Student: What are the target and the starting antibody?

Tutor: The target is a RidA family protein from Pseudomonadota: MQFINPEQVLAPQGGYSNSVVSGDLIFVAGQVGVDAQMKFTGSAGMADQTRQTLANIEAILKAAHAGLEDVVSATVFVSDFAAYKEFDRVWTECFGAHRPARATVRAELVLPQLLVEIQVIARRPANAEHA

The starting Fv is: VH: EVQLQESGPSLVKPSQTLSLTCSVTGDSVTNHHGSWIRKFPGNKLEYMGYIDHDGDTGYHPSLKSRISITRDTSKNQYYLQLNSVTTEDTATYYCARNQGKYWGQGTSVTVSS VL: DIVLTQSPATLSVTPGDSVSLSCRASQSIGTLLHWYQQKSHESPRLLIKYANIRMSGIPSRFSGSGSGTDFTLSINSVETEDFGMYFCQQVSSDISTFGGGTKLEIK

Predicted complex (target, then binder):
Amino acid sequence: MQFINPEQVLAPQGGYSNSVVSGDLIFVAGQVGVDAQMKFTGSAGMADQTRQTLANIEAILKAAHAGLEDVVSATVFVSDFAAYKEFDRVWTECFGAHRPARATVRAELVLPQLLVEIQVIARRPANAEHA
Amino acid sequence: EVQLQESGPSLVKPSQTLSLTCSVTGDSVTNHHGSWIRKFPGNKLEYMGYIDHDGDTGYHPSLKSRISITRDTSKNQYYLQLNSVTTEDTATYYCARNQGKYWGQGTSVTVSS
Amino acid sequence: DIVLTQSPATLSVTPGDSVSLSCRASQSIGTLLHWYQQKSHESPRLLIKYANIRMSGIPSRFSGSGSGTDFTLSINSVETEDFGMYFCQQVSSDISTFGGGTKLEIK
């Protein structure tokens, strides 16, 4: 079992890791739309936060020798469903034809500025060390 | 694998409309954003605009009054229309997909009398 | 409008040298920056996604770093095939912008 916290992503703010590799599965903790210094990007709107969130997830997966194409399951928390279309537009920009199982729910997030949080499970590629 | 190819005229007269086609193979135009980018003489790149998976568009503010990006999902093509061209529109035009992972080969367009 | 300033404009090196190319954004863009290589008569080639994620098939001598406003593309031990133009692109906004480029040329 491996615990992975790449320095390019905000360090865990509590008793968790950004990811845990167990067998063929990579569990990625809920990511939010801030950089490693806890700063928002651009206007900090839904599109900006979703882009940064998925960039953080991709960086974490890369450290585990995987990518977004290896994501099999996602749980998405949004603070306001009025912004759902903007979230989904950016999601499709990043995932394209790869369509993991996804749940999207409304939830109050830990900070009032947060619009989106995404937790994923990915499957390790068979030859991850050579990829 | 996804491939893109631009086609259209290489020479357009000032005040006319430039029309370009981007043919896509290996994936549907409904699965990703499609973008048009141009490279001016002197190696300056400009992002012109996009069409998203739903067909909604966004354009560079300096082009908004004369640009149109469309698509045909049955032919799997993107289109660029740029009206009222001037010599300043002389450039190599590219289509791109998947956040810049895939680019066409580019098509050189000269705007000249 | 987010302006990207690349420096230097031209970098002359001998194969085997290690180099760093700079891109500075006019406002914070997090890690939402891409790096491209473009050789003469070719299309841009995506090297680094989101500041530090090297694309599949890109040699390990290429690496990216930075966040916020200051970004660096590093090439460890330049090879003859590496000469050409390098561009950064911000992808924070829907209408992105590119830097002016750095030309990497043989000394």

Numbering is sequential along each chain. H: and L: mark the heavy and light chains, and residues without a prefix are the target's. All structures here are predicted, and every verdict on binding is computed from them, not measured.

Student: How does the antibody sit?

Tutor: The heavy chain covers the helix and loop from K85 to R99, with H:H32 against G96, H:H33 against E93 and a salt bridge from H:D56 to K85. The light chain lies along the helix from R51 to K62, where L:T31 hydrogen-bonds to Q52 and L:K49 pairs with E58. L:D94 reaches both helices through salt bridges to R51 and R89.

Student: What happens with H:V29I+H:H32G+L:V91T?

Tutor: The design is far less likely to bind, by the model, and has no reliable pose. H:V29 has no steady target contact and L:V91 only grazes R51. Glycine removes the H:H32 ring from G96 and may loosen CDR-H1, but the three substitutions cannot be judged separately.

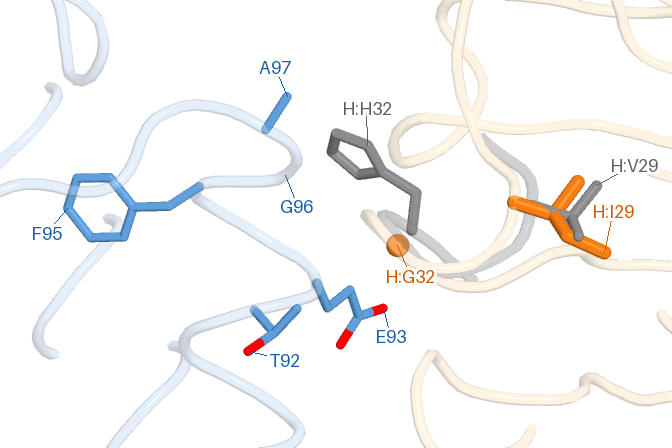
H:H32G and H:V29I near E93, G96 and A97, with old side chains gray, new ones orange and target residues blue. Here and below, any dashes link polar atoms that lie close in one sampled model; the description keeps to bonds found in a majority of the models.

Student: What about H:H33M+L:G30L+L:S92T?

Tutor: Predicted binding is about the same. Methionine keeps the E93 contact and adds R89, leucine fills out against V34, D35 and K39 through T41, and threonine retains the backbone hydrogen bond to R51. H:D52 gains a salt bridge to R89, but L:S28 loses its bond to G42. Gains and losses may cancel, and the starting design remains the parent sequence.

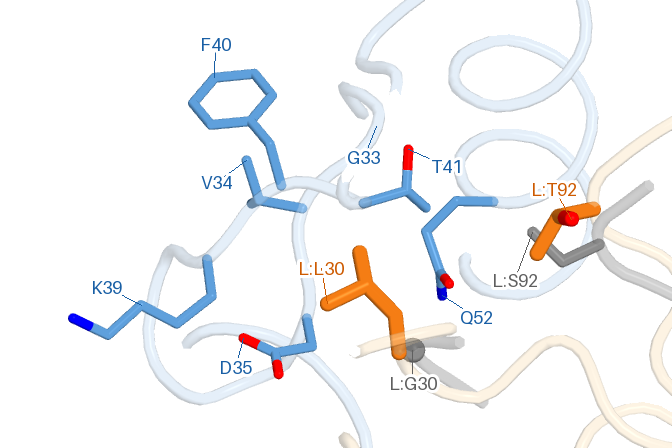
L:G30L and L:S92T with V34, D35, F40, T41 and Q52.

Student: And H:H32S alone?

Tutor: It is a poorer predicted binder. Histidine rests on G96, whereas serine only brushes E93. The ring probably covers this loop in a way a short side chain cannot, so histidine stays.

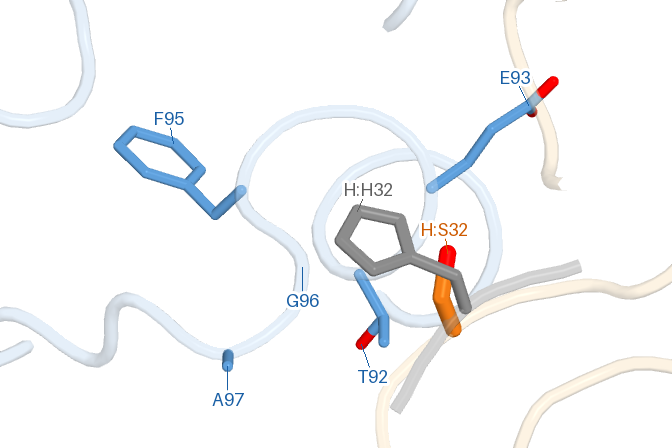
H:H32S near E93, G96 and A97.

Student: What does H:N98K do?

Tutor: The modelled interface improves. The asparagine in CDR-H3 has no steady contact, while lysine reaches E93, packs against it and forms a salt bridge. H:H33 also gains contacts with T92 and the R89 backbone. These gains apparently outweigh the like charges now close together, H:K98 with R51 and L:D94 with E93. This becomes the parent sequence.

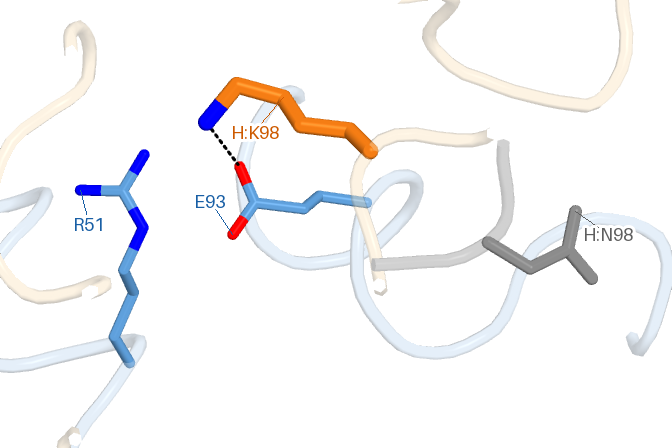
H:N98K with R51 and E93, the old binder laid onto the new pose.

Student: How does L:I29L fare?

Tutor: The modelled interface is essentially unchanged. Both isomers make only glancing contact with T41 and Q52, so the target probably senses little difference. The substitution is not kept.

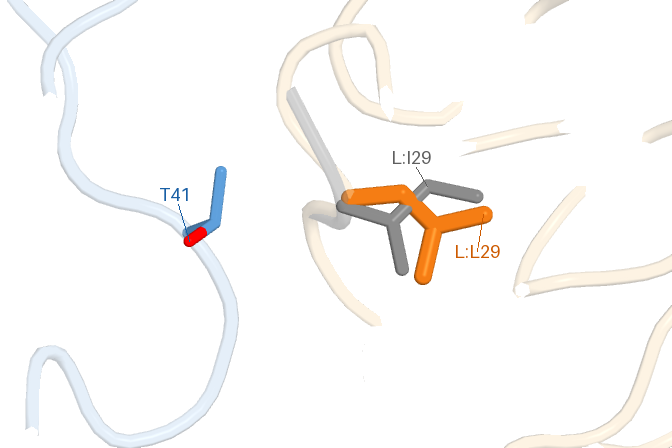
L:I29L beside T41.

Student: What comes of H:N31S+L:N52P+L:D94T?

Tutor: The modelled interface deteriorates sharply, leaving no dependable pose. In the parent sequence, H:N31 touches A97 and hydrogen-bonds to R99, L:N52 lies against Q8, and L:D94 pairs with R51 and R89. Serine shortens the reach, proline constrains CDR-L2 and threonine removes a charge. Any of these could be responsible.

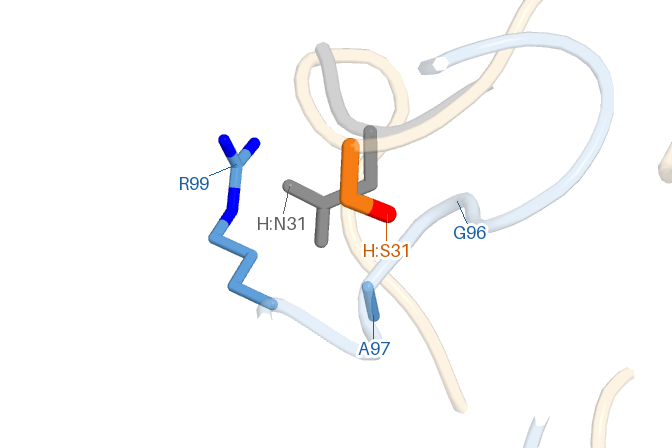
H:N31S near G96, A97 and R99.

Student: And L:I29L+L:T31N+L:S92N?

Tutor: This is a much poorer predicted binder, with no trustworthy placement. L:I29L is neutral alone, which points toward the other two. L:T31 holds Q52 through its side chain and backbone, and L:S92 in this parent sequence hydrogen-bonds to D48 and, through its backbone, to R51. Asparagine is also polar, but may not fit those geometries.

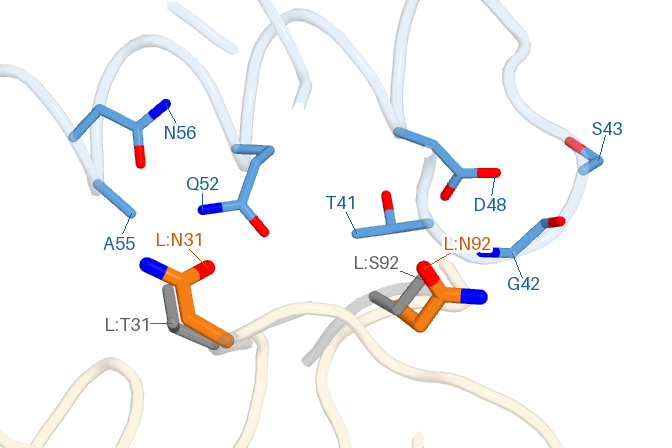
L:S92N and L:T31N near D48 and Q52, the variant laid onto the earlier design's pose.

Student: What about L:S92D by itself?

Tutor: By the model, it is far less likely to bind, and no convincing pose emerges. The serine hydroxyl can donate a hydrogen bond to D48. Aspartate cannot, and it brings negative charge toward another carboxylate, a plausible reason for so large an effect from a single substitution.

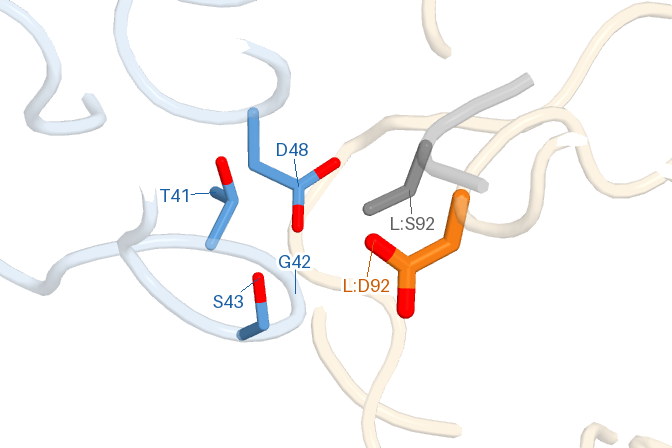
L:S92D near T41, G42, S43 and D48.

Student: What happens with H:H32K+L:I29V+L:S92Y?

Tutor: Predicted binding falls steeply, and the pose is unresolved. Flexible lysine replaces the ring lying on G96 and A97, bulky tyrosine replaces the small serine at D48, and valine trims a marginal contact. The first two positions are each sensitive to single substitutions, so either or both may contribute.

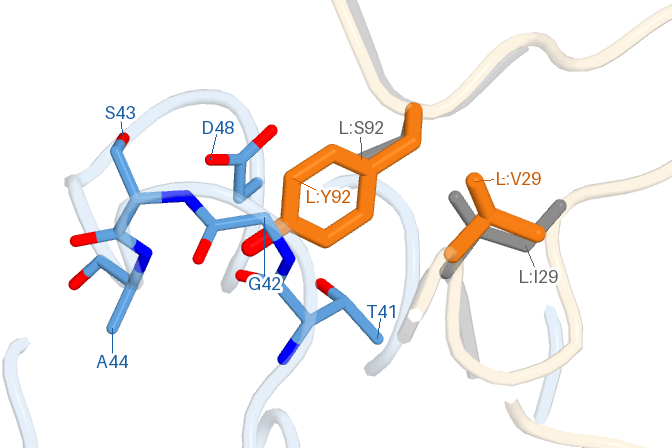
L:S92Y and L:I29V near T41, G42 and D48, the variant laid onto the earlier design's pose.

Student: And L:R54G?

Tutor: The design is about as likely to bind, by the model. This CDR-L2 position hydrogen-bonds to K62 through its backbone, and glycine preserves that bond. The arginine side chain seems dispensable, but the parent sequence stays as it is.

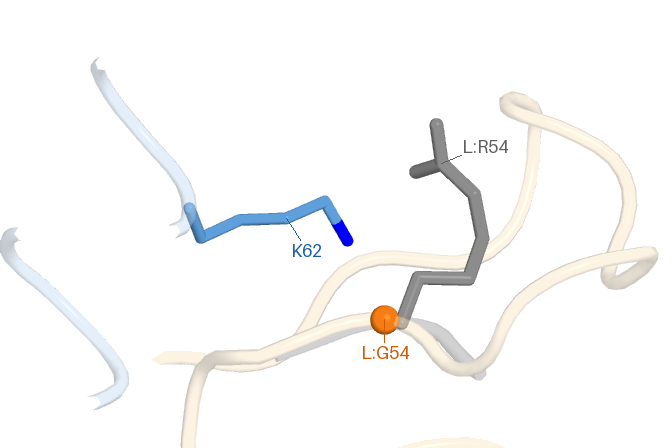
L:R54G beside K62.

Student: How about H:D27L+H:D54W+L:L32R?

Tutor: It is a far poorer predicted binder and finds no reliable pose. The two aspartates only skim A97 and K85, respectively, while L:L32 packs against R51 and Q52. Arginine there could repel R51, and tryptophan swaps a charge near K85 for bulk, though neither effect is isolated.

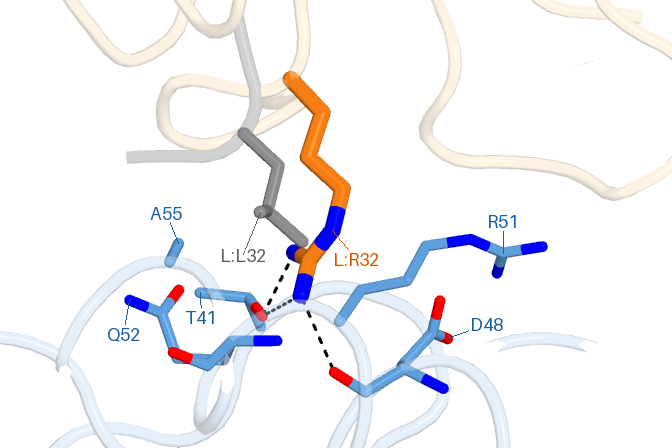
L:L32R near D48, R51, Q52 and A55.

Student: What does H:G58E+L:I53L+L:S93G do?

Tutor: The modelled interface improves greatly. Where H:G58 has no steady contact, glutamate packs against R89 and forms a salt bridge, and H:Y50 and H:D52 now engage that arginine too. L:L53 keeps the isoleucine's contacts with E58, A59 and K62. L:S93 only grazes R51, but the glycine backbone hydrogen-bonds to both D48 and R51, while L:S92 gives up its R51 bond. L:D94 also no longer sits close to E93.

Surrounding R89 and reseating CDR-L3 are both plausible causes, and the credit cannot be divided. All three substitutions enter the parent sequence.

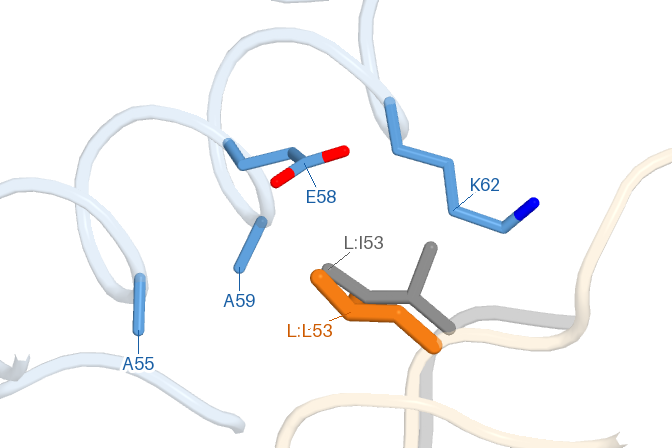
L:I53L with A55, E58, A59 and K62.

Student: And L:K49R+L:V91Y+L:S92N?

Tutor: The modelled interface deteriorates badly. Arginine keeps the salt bridge to E58 but loses the lysine's packing, and asparagine gives up the serine's hydrogen bond to D48. H:E58 and H:K98 also pack less against R89 and E93. New hydrogen bonds, from the L:Y91 backbone to R51 and from H:H53 to D88, evidently do not compensate. The result fits a sensitive L:S92 without proving it the cause.

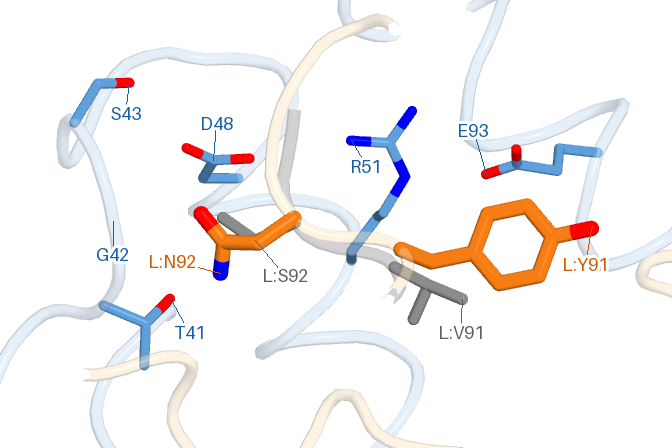
L:S92N and L:V91Y with D48, R51 and E93.

Student: What about L:L53A+L:G93V+L:D94A?

Tutor: The model finds it much less likely to bind and cannot place it with confidence. Alanine shrinks the L:L53 surface against E58, A59 and K62, and valine may prevent the backbone shape that lets L:G93 reach D48 and R51. L:D94 only brushes R51 and R89 in this parent sequence, making it a less obvious suspect.

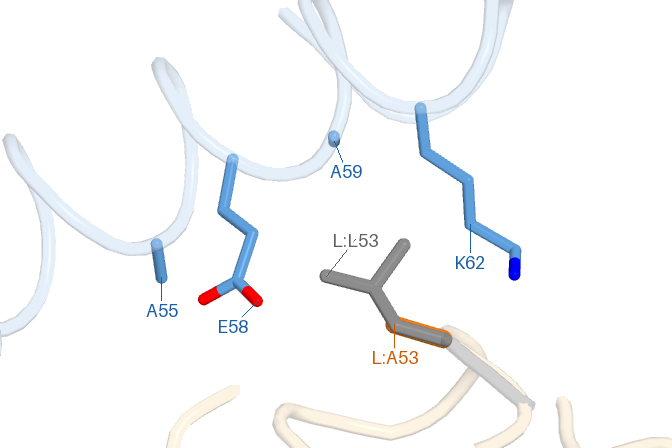
L:L53A near E58, A59 and K62, the variant laid onto the earlier design's pose.

Student: Which design is best overall?

Tutor: The one carrying H:G58E+H:N98K+L:I53L+L:S93G, a far better predicted binder than the start, with a confidently modelled interface: VH: EVQLQESGPSLVKPSQTLSLTCSVTGDSVTNHHGSWIRKFPGNKLEYMGYIDHDGDTEYHPSLKSRISITRDTSKNQYYLQLNSVTTEDTATYYCARKQGKYWGQGTSVTVSS VL: DIVLTQSPATLSVTPGDSVSLSCRASQSIGTLLHWYQQKSHESPRLLIKYANLRMSGIPSRFSGSGSGTDFTLSINSVETEDFGMYFCQQVSGDISTFGGGTKLEIK

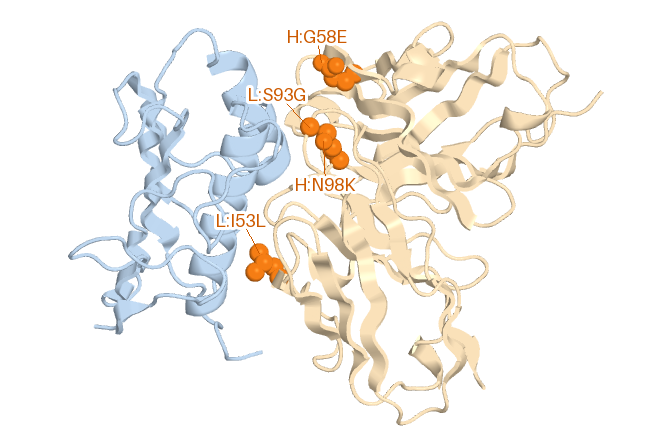
The whole final complex, target pale blue and binder pale orange, with side chains that differ from the start as orange spheres.

Student: So what does this target want from a binder?

Tutor: The predictions favor complementary charges along the helix from K85 to E93. The clearest case is H:K98 opposite E93, and the best design also has H:D52 and H:E58 around R89, and H:D54 and H:D56 at K85. Just beyond that helix, they favor the H:H32 ring on G96.

On the other helix, they favor a small hydroxyl at L:S92 for D48. The favored arrangement also includes the L:G93 backbone at D48 and R51, L:T31 bonded to Q52, L:K49 paired with E58, and aliphatic packing from L:L32 and L:L53, though none of these is tested alone.

The predictions argue against shrinking H:H32 or putting an acid beside D48, and more tentatively against bulk at L:S92 or L:G93 and positive charge in place of L:L32. Extra contacts alone do not ensure better predicted binding.